# Fitting a helical minibinder to aldoketomutase

An arginine, set between a methionine and a threonine on a β-strand, is the landmark of this site on aldoketomutase from a Rhodospirillaceae bacterium. A helix and neighboring loops complete the surface, which a 69-residue minibinder meets with its second and third helices.

Target sequence: MADGNGGMRIRHTMIRVSDLRRSIEFYTQLLGMDLMRTRENEARGERVAYVGYGNEYSNHALELVEMMVPPDEYVHGNTYGHVALLVPSVEEMSAELKKAGVEFVLEPHSPRPDNPNLIAFIRDPDGYEVELTERG

Starting binder: GISKMSPEELYDAIVKVAEKIYKKEGLDAYGRFMNKVHNAIEELGNDEEKFEAYYKAMDEMSKRIRASR

All structures and binding outcomes here are computer predictions rather than measurements. Every edit is made in the binder, and each mutant is compared with the template, the best design up to that point.

## 1. N35Y/R69Y

What happens if Asn35 in helix 2 and Arg69 at the tail both become tyrosine?

Prediction: The pair is expected to greatly destabilize the complex, and the template stays. Binder Asn35 hydrogen-bonds to target Arg37 and rests against Thr38 and Arg39, while binder Arg69 bonds to the backbone of target Thr28. The rings may fit poorly, but the mutant has no reliable placement to inspect.

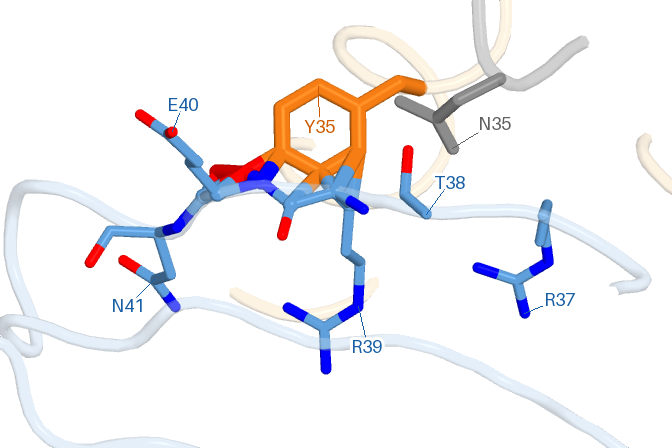
N35Y near target Arg37, Thr38 and Arg39, with the old side chain gray, the new one orange and the target blue. Throughout, dashed lines are the polar contacts of just the one model drawn; the description keeps to bonds found in a majority of the models.

## 2. Y30R/Y55E

How does the binder fare with charges replacing Tyr30 in helix 2 and Tyr55 in helix 3?

Prediction: It comes out far behind, with no dependable binding position. Binder Tyr30 only grazes target Leu35, but Tyr55 lies against the target's Asn55, Glu56 and Tyr57 loop. Glutamate there would remove a broad ring and bring negative charge toward Glu56, a plausible source of trouble.

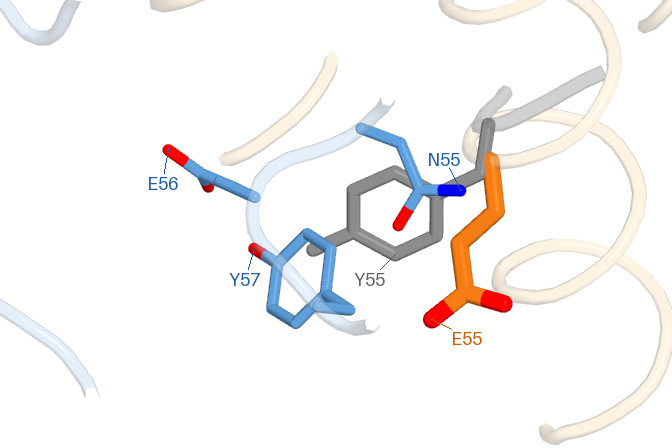
Y55E beside target Asn55, Glu56 and Tyr57.

## 3. G31N/Y54F

What follows from giving Gly31 in helix 2 an amide side chain and removing the hydroxyl from Tyr54 in helix 3?

Prediction: A much weaker binder is expected, and its placement is uncertain. Binder Gly31 forms a backbone-to-backbone hydrogen bond with target Thr38, a close approach that asparagine might obstruct. Binder Tyr54 just brushes target Met36 and Arg37, though its edit may also contribute.

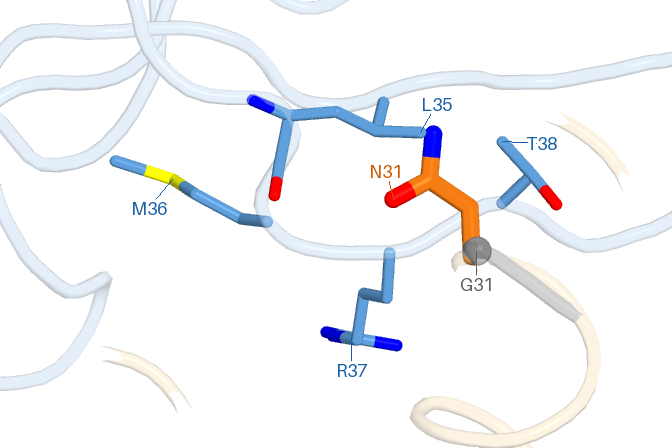
G31N laid onto the template's pose, beside target Leu35, Met36, Arg37 and Thr38.

## 4. R66Y/R69F

What if Arg66 in helix 3 and Arg69 just beyond it turn aromatic?

Prediction: The pair is expected to be very damaging and yields no credible docking. Binder Arg66 makes a salt bridge with target Asp34, which tyrosine cannot reproduce. Phenylalanine at 69 likewise has no side-chain donor for the backbone of target Thr28. This end of the interface seems to suit polar partners.

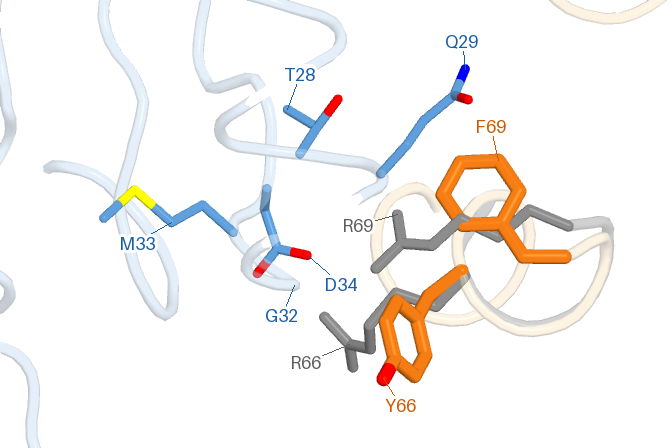
R66Y/R69F laid onto the template's pose, near target Thr28, Gln29 and Asp34.

## 5. L27S/M34P

Within helix 2, what is the effect of serine at 27 and proline at 34?

Prediction: These edits are expected to be severely harmful, leaving the binding position unresolved. Binder Leu27 sits against target Leu35, a hydrophobic pairing that serine would weaken. Binder Met34 hardly meets the target, but proline could distort its helix. Either could explain the result.

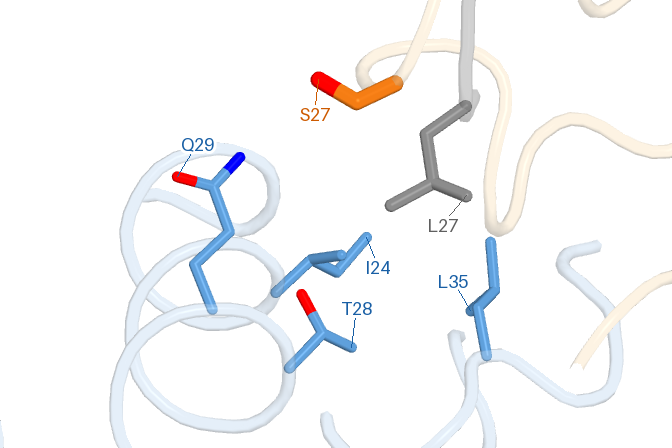
L27S laid onto the template's pose, near target Ile24, Thr28 and Leu35.

## 6. N35G/M58Q

Where does the design stand with glycine at 35 in helix 2 and glutamine at 58 in helix 3?

Prediction: It comes out ahead and becomes the template. Binder Met58 packs against target Met36 and Asn55. Gln58 keeps that packing, and its amide adds hydrogen bonds to the backbones of target Met36 and Glu56.

Gly35 gives up the asparagine's bond to target Arg37, while binder Met34 now settles against that arginine. Binder Asp28 gains a salt bridge with target Arg21, and binder Arg69 leaves target Gln29. Both the new bonds and the extra room may help.

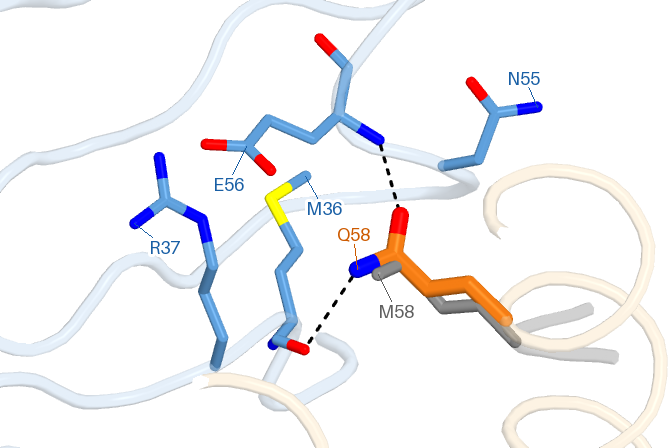
M58Q among target Met36, Arg37, Asn55 and Glu56.

## 7. D28L/R32E

What comes of putting leucine at 28 and reversing the charge at 32, both in helix 2?

Prediction: The combination is expected to stabilize the complex, and it is carried forward. Binder Leu28 trades aspartate's salt bridge with target Arg21 for packing against Arg21 and Ile24, and binder Leu27 now reaches target Thr28. Glu32 keeps the backbone hydrogen bond to target Thr38. The target helix may prefer hydrophobic cover to an exposed ion pair, although the charge reversal could share the credit.

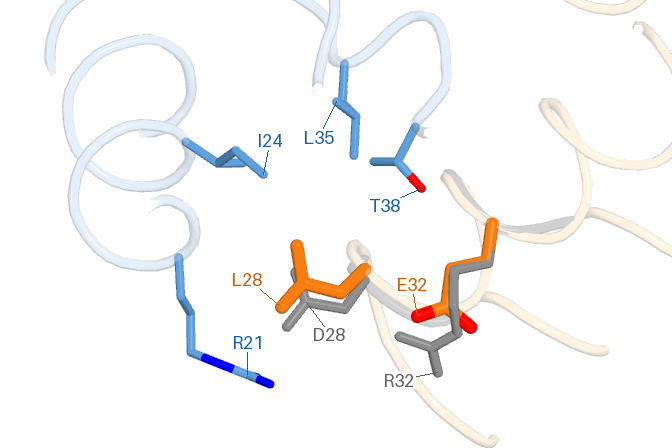
D28L/R32E near target Arg21, Ile24, Leu35 and Thr38.

## 8. E32Y/Y55L

How does a tyrosine at 32 in helix 2 combine with a leucine at 55 in helix 3?

Prediction: The mutant is expected to be a weaker binder and is set aside. Tyr32 lies along target Thr38, Arg39 and Glu40 but loses the backbone bond to Thr38. Leu55 keeps target Asn55 and Tyr57 but misses Glu56. Binder Phe51 and Tyr54 pick up contacts on that loop, apparently without compensating, and binder Leu28 slips off target Ile24.

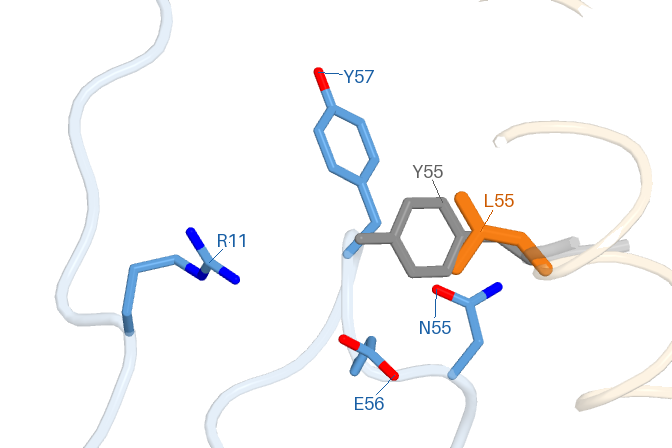
Y55L beside target Asn55, Glu56 and Tyr57.

## 9. E48I/Y55W

In helix 3, what do isoleucine at 48 and tryptophan at 55 bring?

Prediction: This mutant falls far behind, with no trustworthy pose. Binder Glu48 has no lasting contact with the target, so suspicion falls on the larger ring at 55, which may not fit the target loop as tyrosine does. An effect of Ile48 on the binder's fold remains possible.

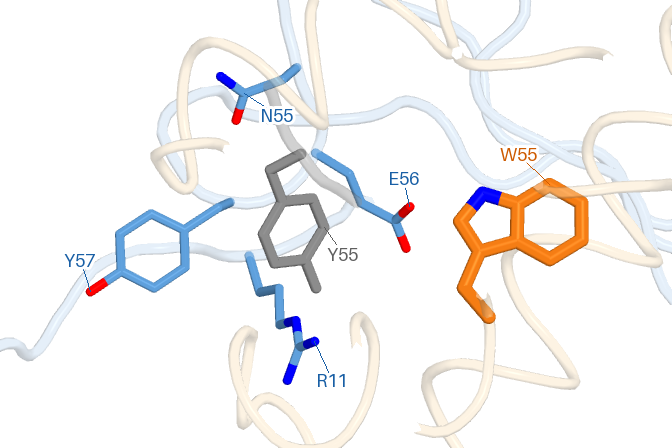
Y55W laid onto the template's pose, beside target Asn55, Glu56 and Tyr57.

## 10. L28S/S62E

What if Leu28 in helix 2 shrinks to serine while Ser62 in helix 3 grows to glutamate?

Prediction: The pair is expected to strongly destabilize the complex. Ser28 loses target Ile24 and scarcely reaches Arg21. Glu62 bonds to the backbone of target Asn55, while binder Asp59 loses its own bond there. Glu62 also puts negative charge close to target Asp34. Lost packing and repulsion probably add up.

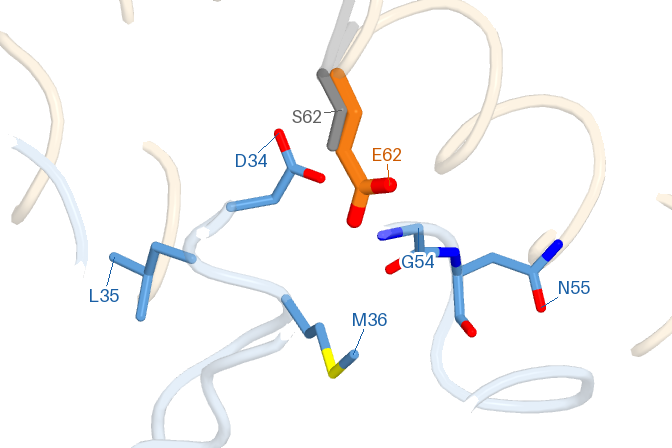
S62E near target Asp34, Gly54 and Asn55.

## 11. G31A/Q58E

How much do a methyl group at 31 in helix 2 and an acid in place of the amide at 58 in helix 3 matter?

Prediction: Together they are expected to be highly damaging. Ala31 keeps the backbone bond to target Thr38 and touches Leu35 and Arg37, but binder Leu27, Met34 and Ser62 each lose a contact, as though the methyl nudges the binder aside. Glu58 lacks glutamine's side-chain donor, loses the bond to the backbone of target Met36, and sits near the like charge of target Glu56.

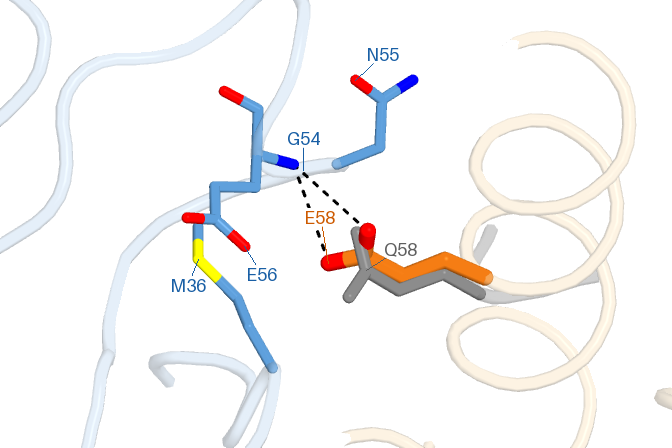
Q58E among target Met36, Asn55 and Glu56.

## 12. K16S/H38F

What changes with serine at 16 in helix 1 and phenylalanine at 38 in helix 2?

Prediction: The edits are expected to be tolerated, with about the same outcome, so the template is unchanged. Neither residue at 16 engages the target steadily. Binder Phe38 rests on target Arg37 as histidine does, suggesting that either flat ring can serve.

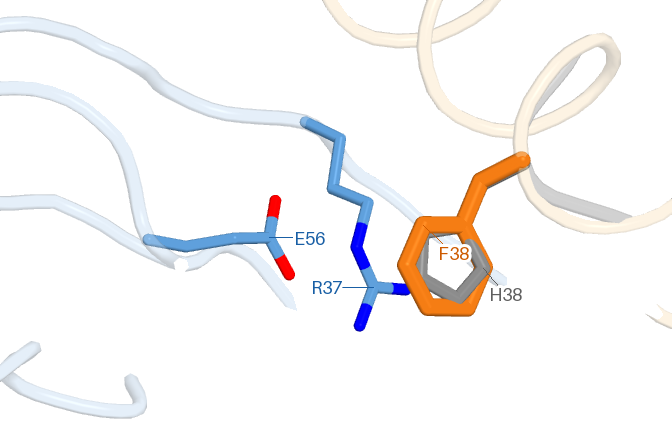
H38F with target Arg37 and Glu56.

## 13. S62A/S68A

What results when Ser62 and Ser68 in helix 3 both become alanine?

Prediction: The pair is expected to be advantageous, and this mutant takes over as the template. Ala62 touches target Asp34 as serine does, and position 68 stays clear of the target. Binder Gln58 shifts its packing from target Met36 to Glu56. These contacts hardly explain the gain; alanine's preference for helices may steady this segment.

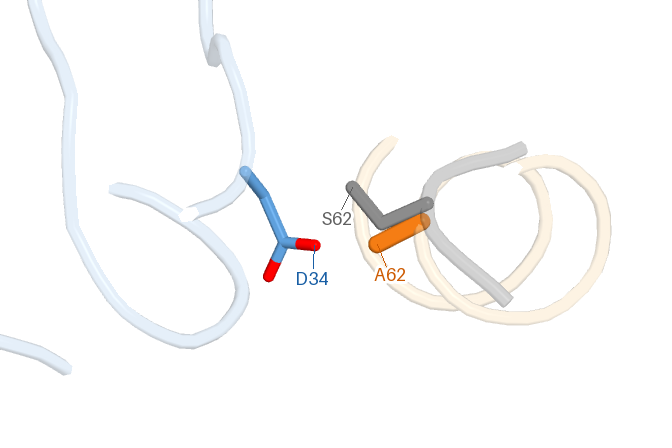
S62A beside target Asp34.

## 14. E32Q/A62R

How does the design respond to glutamine at 32 in helix 2 and arginine at 62 in helix 3?

Prediction: A far weaker binder is expected. Position 32 only skims target Thr38, before and after. Arg62 gains a salt bridge with target Asp34 and touches Gly54, yet binder Tyr55 and Asp59 lose contacts with target Asn55, and binder Gln58 stops packing on target Glu56. Mutants with a long side chain of either charge at 62 fare badly, which points to crowding.

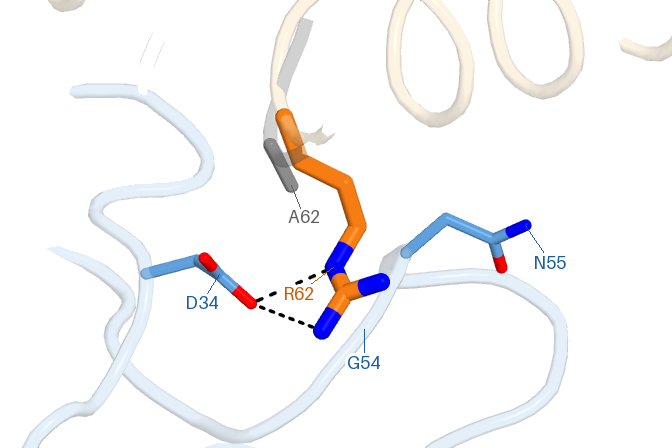
A62R near target Asp34, Gly54 and Asn55.

## 15. L28A/Q58N

What is the effect of shortening both Leu28 in helix 2 and Gln58 in helix 3?

Prediction: The mutant comes out far behind. Ala28 loses target Ile24 and makes only glancing contact with Arg21. Asn58 retains an amide but, one carbon shorter, apparently cannot reach far enough to bond with target Met36 or Glu56. Binder Tyr55 and Asp59 also lose contacts with the loop.

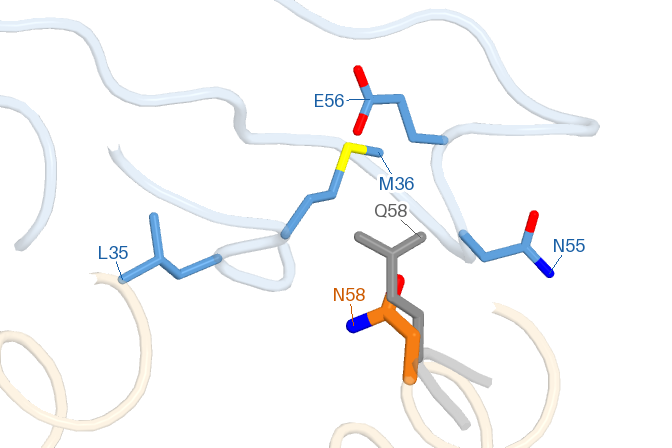
Q58N near target Leu35, Met36, Asn55 and Glu56.

## 16. Y30L/G35H

What do leucine at 30 and histidine at 35 do for helix 2?

Prediction: They are expected to be very harmful, and the template stands. Leu30 gives up a faint contact with target Leu35. His35 hydrogen-bonds to target Arg37 and touches Arg39, but binder Met34 comes off Arg37 and binder Leu27 off target Thr28. As with tyrosine, a ring at 35 may hold the helix away, though both were tried alongside another edit.

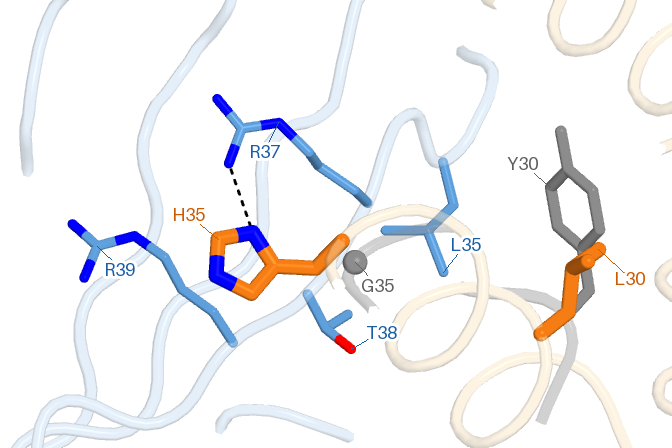
Y30L/G35H near target Leu35, Arg37, Thr38 and Arg39.

## What this target wants

The best design is the mutant from step 13, carrying D28L/R32E/N35G/M58Q/S62A/S68A. It is predicted to bind far better than the start, with a confidently modelled interface.

Final binder: GISKMSPEELYDAIVKVAEKIYKKEGLLAYGEFMGKVHNAIEELGNDEEKFEAYYKAQDEMAKRIRAAR

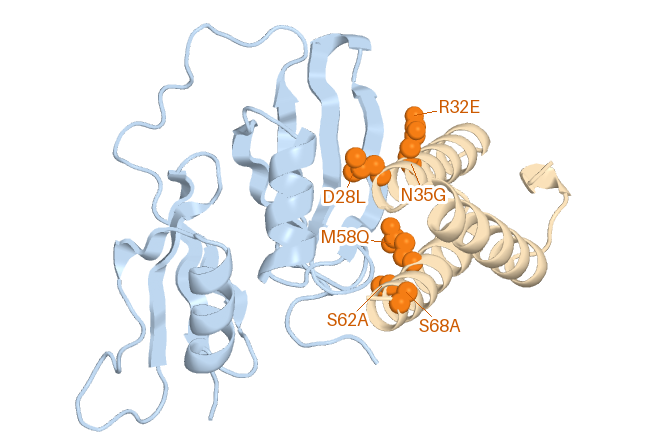
The whole final complex, with the target pale blue, the binder pale orange and side chains that differ from the start as orange spheres.

Because edits came in pairs, individual preferences remain inferences. On binder helix 2, the predictions favor leucines at 27 and 28 to cover target Arg21, Ile24, Thr28 and Leu35. They favor glycine at 31, whose backbone bonds to target Thr38, and at 35, alongside Met34 and a histidine or phenylalanine at 38 resting on target Arg37.

On helix 3, they favor tyrosine at 55 against the target loop, glutamine at 58 to reach target Met36 and Glu56, and Asp59 bonding to target Asn55. A small alanine at 62 sits against target Asp34, leaving the salt bridge to Arg66, while Arg69 holds the backbone of target Thr28.

The predictions disfavor side chains at 31, rings at 35, long residues at 62, shortening 28 or 58, replacing Tyr55, and new acids facing target Asp34 or Glu56. An added hydrogen bond or salt bridge appears to be a poor trade when neighboring contacts are lost with it.